Antibody variants against the sulfurtransferase TusA

TusA is a small sulfur-carrier protein. The site considered here combines a loop bearing methionine, cysteine and proline with helical surfaces that mix hydrophobic, polar and charged side chains. All structures and binding outcomes below are computed, not measured.

Target sequence: MSVVKPVLTVDVRGEMCPMPVLKTRQAITQINIGDVIEVLATDPASKSDLESWARKTGNKIVAVEEAETQAGVYRFLIQRLR

Starting antibody Fv: VH: EVQLVQSGAEVKKPGSSVKVSCKASGGTDNFYRISWVRQAPGQGLEWMGAIAMIVDITNYAQKFQGRVTITADESTSTAYMELSSLRSEDTAVYYCARMEPNRRFFQYWGQGTLVTVSS VL: NFMLTQPHSVSESPGKTVTISCTRSSGSIGSNVVQWYQQRPGSAPTTVIYENNKRLSGVPDRFSGSIDSSSNSASLTISGLKTEDEADYYCQSFDTSLSSEVFGGGTKLTVL

Computed backbone of the complex, before any changes:
């Protein structure tokens, strides 16, 4: 349920490790503390990678949604806390 | 041309730790992932974990969680795998394997490092 | 989480065709791409097939990969077998739920 409104979308569909984390890291510096970014990814490793990155950097994944299709699109909502 | 060169064979006692290195040469970037894959004598390949070099993100197989630590030194293009609390069933050849960005396979493999655990 | 099951061994004569199966225990074989590796005695593995059916550069076209959703399996097919094809073969895929690479148990191919 997406009641949170992201201020920026990072589209990394079709990209694989490490690009989803790198582009998310770059994008998070462009938003305010408290703001949320949306990350769209298809690499199955992205879920674990982004979770590990958020934990290491003190940011919060507030939602993870998997696509209903076989394409396996993952949608992350990540809140900047630091 | 990318090459992965691993540290030499080691003989260890039960209960000790081993740290194997894997140095990448011939490449121009660090956007790759290094996995550690072991093979006990006469057995199959077993994935232990991986590190995404530039972002320093690690993932471990459940079997090795708590015993394996994978690290990297970007300045030397070297990955490390440390396995603690060694037992005789940890006797194996330990390979590093490199997955290029935007690829889903291990394109480059190190030569393997034999770790023998015996009294 | 899933396992990949391969036959322990297969054998066939030079010039013939062999197929090595790789059956996924849970979830769809099509959920993540399958790779195939060849390992000769005393050597590190090398890639022969990636992304289900793509040959790595330098791999002969007599090697091919396929996916069968009805049997929930992947297959490596080697036609025109040569004695140099004698090796162990491993399938591999990614387990999204465990964020882990999974290898099949391996198949020893004997060319006789």
């Amino acid at each position: 349920m997406s009641v949170v409104k992201p201020v920026l979308t990072v589209d990394v569909r079709g990209e694989m490790c490490p690009m989803p984390v790198l582009k998310t890291r770059q994008a998070i510096t462009q938003i305010n503390i408290g703001d949320v970014i949306e990350v769209l990814a298809t690499d199955p490793a992205s879920k674990s990678d982004l979770e590990s990155w958020a934990r290491k950097t003190g940011n919060k994944i507030v939602a993870v949604e998997e696509a209903e299709t076989q394409a396996g699109v993952y949608r992350f909502l990540i809140q900047r806390l630091r | 041309e990318v090459q992965l060169v691993q540290s030499g064979a080691e003989v260890k006692k039960p209960g000790s730790s081993v740290k194997v290195s894997c140095k990448a040469s011939g490449g121009t970037d660090n956007f790759y992932r290094i996995s550690w894959v072991r093979q006990a004598p006469g057995q199959g390949l077993e994935w232990m974990g991986a590190i995404a070099m530039i972002v320093d993100i690690t993932n471990y197989a459940q079997k090795f969680q708590g015993r394996v630590t994978i690290t990297a030194d970007e300045s030397t293009s070297t990955a490390y795998m440390e396995l603690s609390s060694l037992r005789s069933e940890d006797t194996a050849v330990y390979y590093c394997a490199r997955m290029e960005p935007n690829r889903r396979f291990f394109q480059y493999w190190g030569q393997g490092t034999l770790v023998t655990v015996s009294s | 989480n899933f396992m990949l099951t391969q036959p322990h061994s297969v054998s066939e004569s030079p010039g013939k065709t062999v197929t090595i199966s790789c059956t996924r225990s849970s979830g769809s074989i099509g959920s993540n791409v399958v790779q195939w590796y060849q390992q000769r005695p005393g050597s590190a593995p090398t890639t022969v097939i990636y992304e289900n059916n793509k040959r790595l550069s330098g791999v002969p076209d007599r090697f091919s990969g396929s996916i069968d959703s009805s049997s929930n399996s992947a297959s490596l097919t080697i036609s025109g077998l040569k004695t140099e094809d004698e090796a162990d073969y491993y399938c591999q895929s990614f387990d999204t739920s465990l964020s882990s690479e999974v290898f099949g148990g391996g198949t020893k191919l004997t060319v006789l």

Binder residues are marked HC (heavy chain) or LC (light chain) and numbered sequentially along each chain; unmarked residues belong to TusA. Initially, the heavy chain meets the M16, C17 and P18 loop, nearby V21 and L22, and the helix from S48 to K56. The light chain sits by P44, A45 and S48. Each variant is compared with the parent, the best design so far.

How does binding shift, if at all, with HC R103L + LC N32R? It is predicted to shift downward. In the parent, HC R103 grazes M16 and LC N32 grazes P44. The variant cannot be placed reliably, so contacts do not explain the drop.

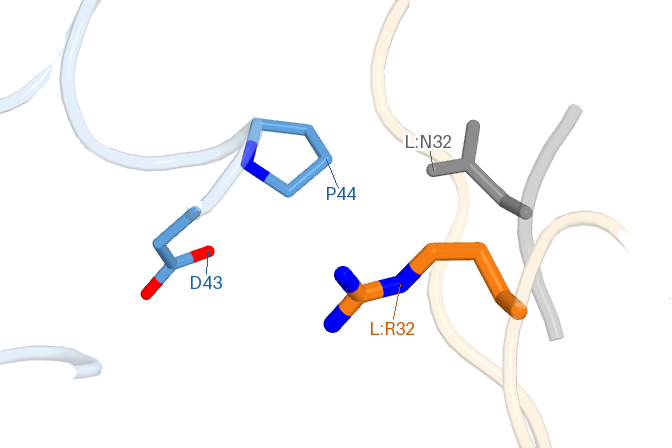
LC N32R near D43 and P44, with the old side chain gray, the new one orange and target residues blue. Dashes in these pictures mark polar contacts in a single prediction; the text goes by what most predictions agree on, which may be fewer bonds.

If only improvements are kept, does HC N102F + HC R104I qualify? It doesn't; predicted binding goes down. In the parent's CDR-H3, HC N102 hydrogen-bonds to the M16 backbone and HC R104 rests against M16. Phenylalanine cannot make that side-chain bond, a plausible cost, but the changes come together and the new pose is uncertain.

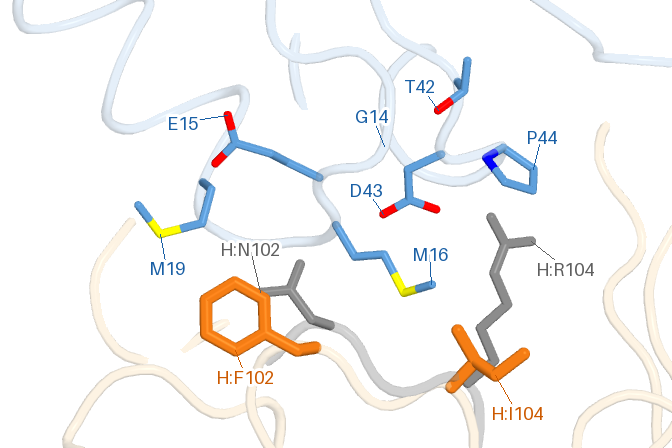
HC N102F + HC R104I laid onto the parent's pose, near E15, M16 and D43.

With LC T96I, does the binder hold the target any differently? Yes, its modelled hold weakens. LC T96 in CDR-L3 lies against P44. Isoleucine adds bulk and removes a hydroxyl, either of which might matter, but there is no dependable pose to tell.

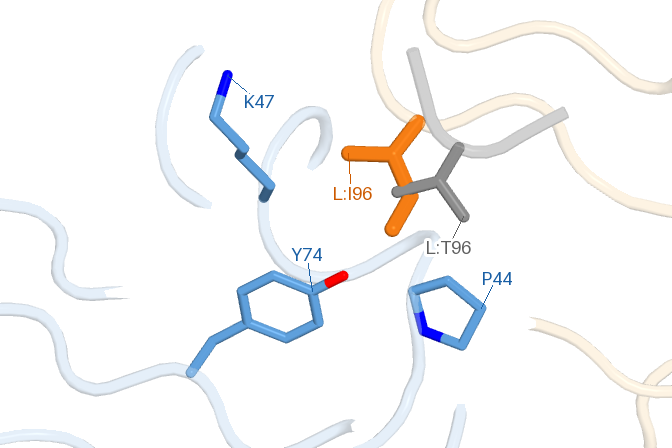
LC T96I beside P44, K47 and Y74.

Does HC F31L + LC F94Y push affinity up or down? Up, in the prediction, and this becomes the parent. HC F31 in CDR-H1 leans on L22, whereas the smaller leucine only brushes P18 and L22. LC Y94 keeps an aromatic ring against P44 and A45 while adding a hydroxyl. The contacts offer no clear reason for the gain, and neither change can be credited alone.

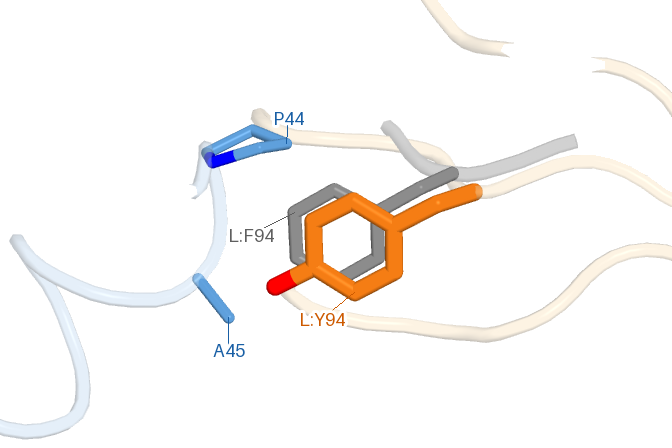
LC F94Y beside P44 and A45.

Does HC N102G + LC N32F make the antibody bind better? No, it is predicted to bind worse. Glycine trades the hydrogen bond to M16 for a backbone-to-backbone bond with C17, and LC F32 loses the light touch on P44. Elsewhere, hydrogen bonds rearrange around S48 and S52, HC R33 leaves C17 and HC I57 leaves D49. The new bonds apparently fail to repay these losses.

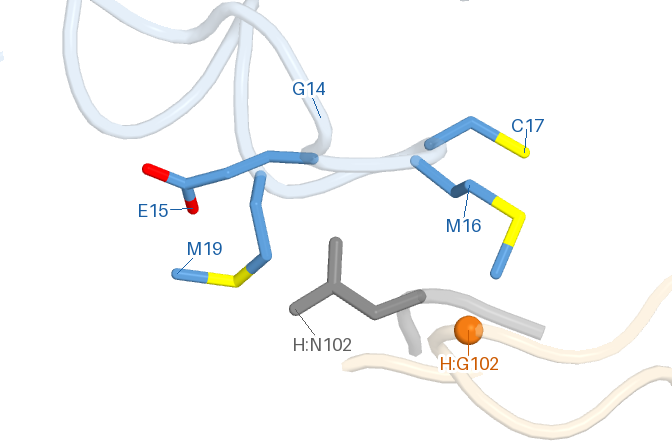
HC N102G near E15, M16 and C17.

Which way does binding shift with HC R33T + HC I57L? It hardly shifts in the prediction, so the parent stays. Threonine only skims C17, where arginine packs. In CDR-H2, HC L57 meets D49 and S52 in place of V21, D49 and W53. LC N32 settles against P44, while HC N59 loses its bond to S48, so gains and losses may cancel.

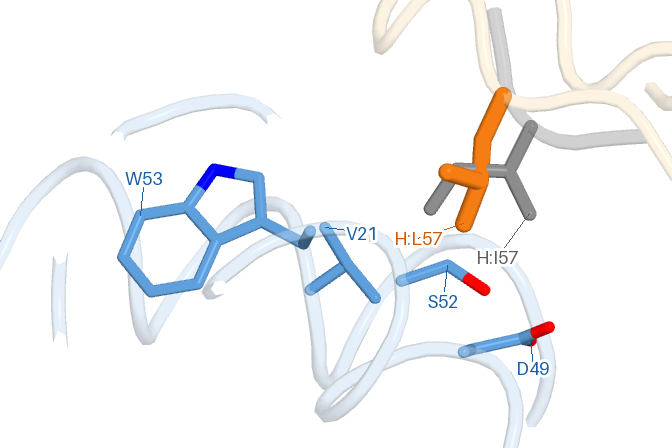
HC I57L among V21, D49, S52 and W53.

Does HC N102I qualify as an improvement? It doesn't; predicted binding falls sharply. Isoleucine removes the amide that bonds to the M16 backbone, and no trustworthy pose emerges. Together with the phenylalanine and glycine variants, this single change suggests that the loop needs a polar partner here.

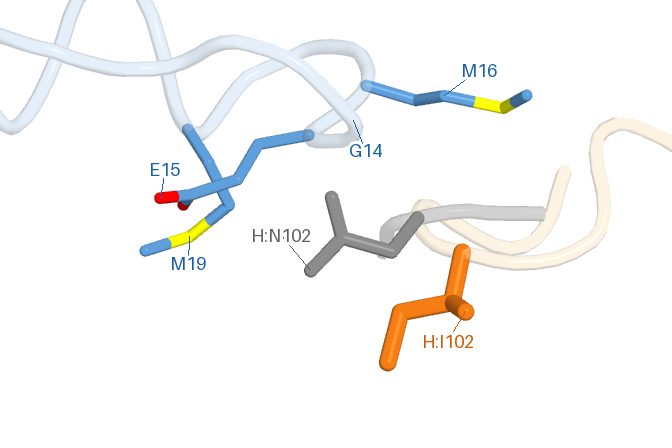
HC N102I near G14, E15, M16 and M19.

If we swap in HC R104V + LC G30L, does the hold change? Yes, it is expected to loosen. Valine still lies against M16, and LC position 30 makes no lasting contact before or after. HC I57 loses its packing with D49, but the contacts otherwise leave the decline unexplained.

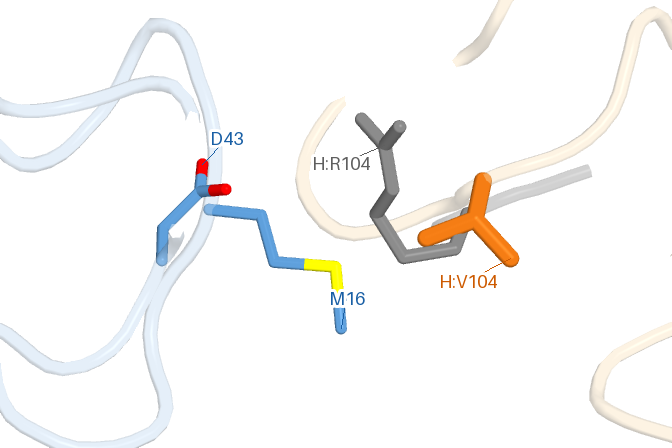
HC R104V beside M16 and D43.

Is affinity pushed up or down by HC R33L + HC R104W? Far down, by prediction. Two arginines that lie against C17 and M16 give way to hydrophobic side chains, and the binder's placement becomes uncertain. Every variant replacing HC R104 so far fares worse, hinting that its flexible, charged side chain suits this spot, though none changes it alone.

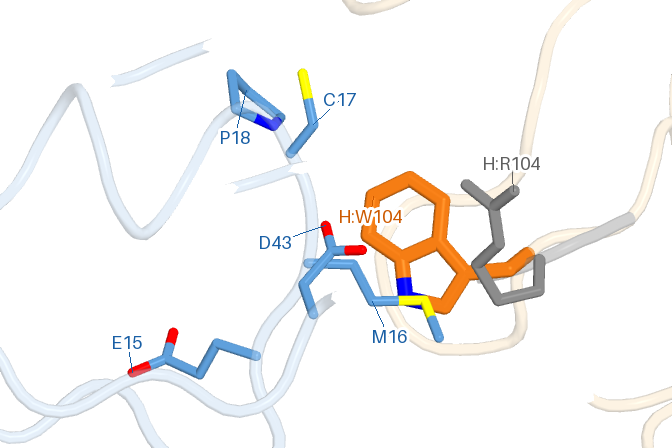
HC R104W laid onto the parent's pose, near M16, C17 and D43.

Does HC R33V improve binding? No, computed binding stays about the same, and the parent is kept. Valine only just reaches C17, and HC I57 slips off V21. As with threonine, the result suggests that arginine's length and charge are dispensable here.

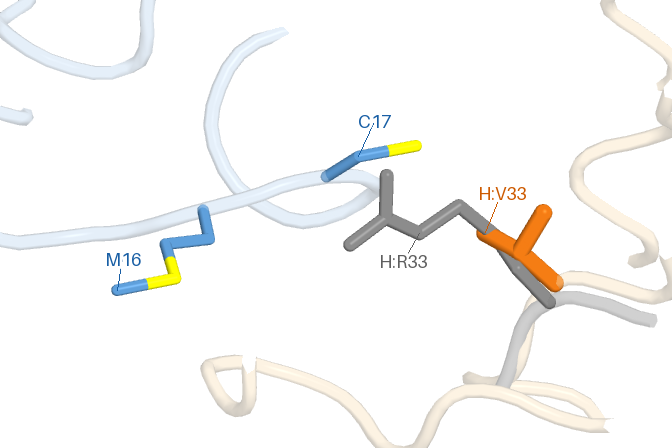
HC R33V beside M16 and C17.

What shift in binding, if any, follows HC V55F + HC R103Q? A predicted shift upward, making this the parent. HC V55 in CDR-H2 covers V21 and L22 and makes a backbone hydrogen bond to K56. Phenylalanine lacks that bond but spreads across P18, V21, L22 and R25. HC Q103 remains peripheral, brushing C17 as well as M16. Packing also appears between HC L31 and L22, HC P101 and P18, and LC N32 and P44. A broad ring on a largely hydrophobic patch is a plausible explanation, although the two changes are not separated.

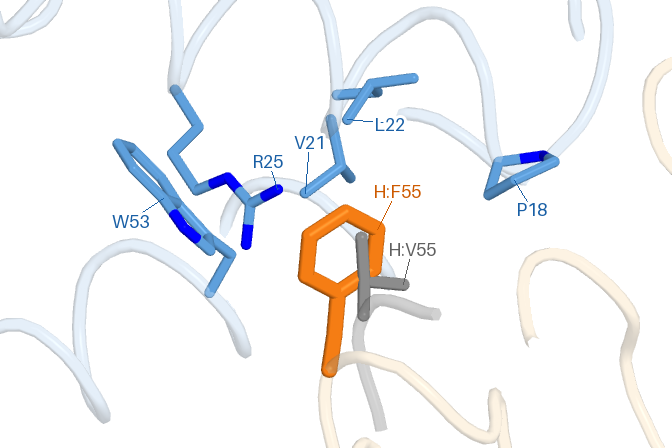
HC V55F among P18, V21, L22, R25 and W53.

On a budget that covers only better binders, does HC I57T make the cut? It doesn't; modelled binding drops. Isoleucine touches S52 and W53, while threonine retains only S52, and HC L31 loses its packing on L22. The smaller, more polar side chain probably covers this helix less well.

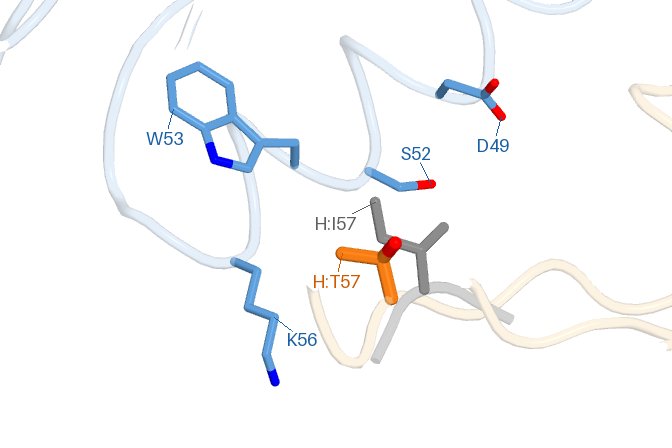
HC I57T near D49, S52, W53 and K56.

Does the binder hold on any differently with HC A52I? Yes, it is predicted to hold on better, and the change is carried forward. Alanine in this CDR-H2 position makes no consistent contact, whereas isoleucine reaches C17. The added hydrophobic packing seems to outweigh losing the HC R33 salt bridge to D49 and the LC S99 hydrogen bond to S48.

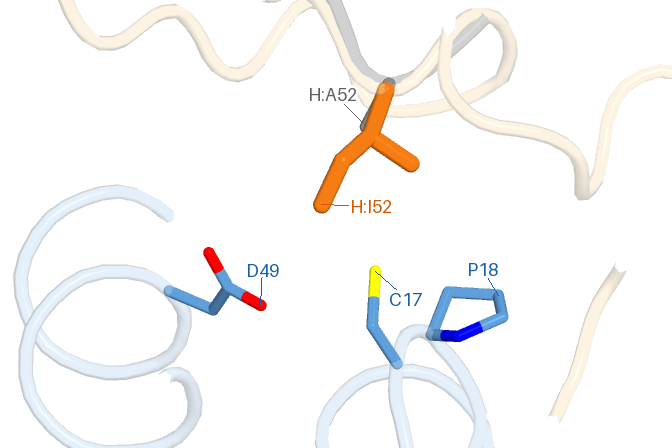
HC A52I beside C17, P18 and D49.

Does HC T58E move affinity up or down? Neither, it seems from the prediction, so the parent stands. Threonine grazes S52, while glutamate forms a salt bridge with K56, and the HC R33 bridge to D49 returns. The cost of drawing charges out of water may offset these pairings.

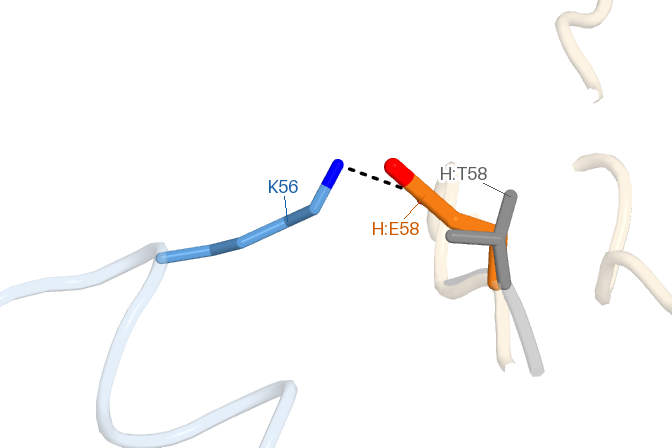
HC T58E beside K56.

Does HC F55R + HC P101Y give better binding? No, predicted binding is far worse. Both original residues rest on P18, and HC F55 also covers V21, L22 and R25. Arginine would bring positive charge near R25, and tyrosine could reshape CDR-H3, but without a reliable pose both ideas remain conjecture.

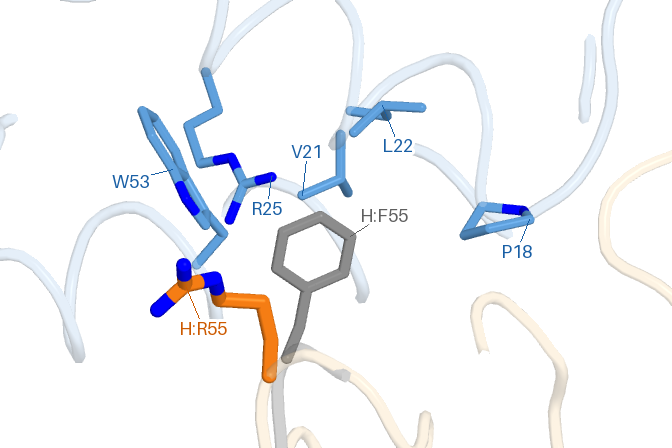
HC F55R laid onto the parent's pose, near P18, V21, L22 and R25.

The best design overall carries HC F31L + HC A52I + HC V55F + HC R103Q + LC F94Y. It is predicted to bind far better than the start, with moderate confidence in its modelled interface.

Final sequence: VH: EVQLVQSGAEVKKPGSSVKVSCKASGGTDNLYRISWVRQAPGQGLEWMGAIIMIFDITNYAQKFQGRVTITADESTSTAYMELSSLRSEDTAVYYCARMEPNQRFFQYWGQGTLVTVSS VL: NFMLTQPHSVSESPGKTVTISCTRSSGSIGSNVVQWYQQRPGSAPTTVIYENNKRLSGVPDRFSGSIDSSSNSASLTISGLKTEDEADYYCQSYDTSLSSEVFGGGTKLTVL

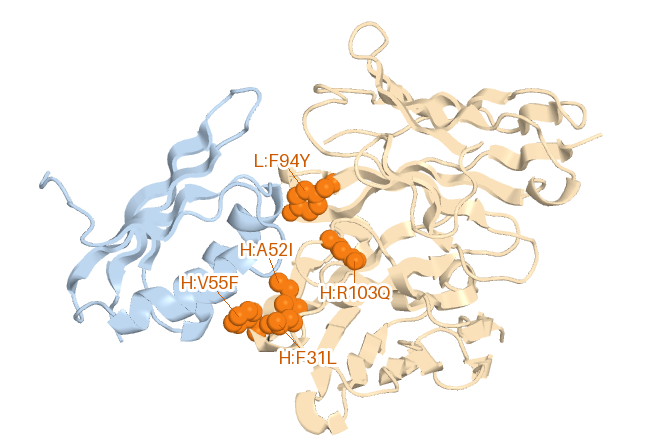
The final complex, with TusA pale blue, the binder pale orange and side chains that differ from the start as orange spheres.

For this target, the predictions favor hydrophobic coverage from CDR-H2: HC I52 on C17, an aromatic HC F55 across P18, V21, L22 and R25, and a sizeable aliphatic residue such as HC I57 by S52 and W53. They also favor the amide of HC N102 against the M16 backbone and, less certainly, arginine at HC 104. The best model retains HC D56 paired with K56, HC N59 bonded to S48 and HC P101 on P18, while aromatic LC Y94 and the small polar LC N32 and LC T96 surround P44. HC position 33 tolerates valine or threonine, and extra salt bridges need not help. The predictions argue against hydrophobic replacements at HC 102 and HC 104, isoleucine at LC 96, threonine at HC 57 and, tentatively, positive charge at HC 55.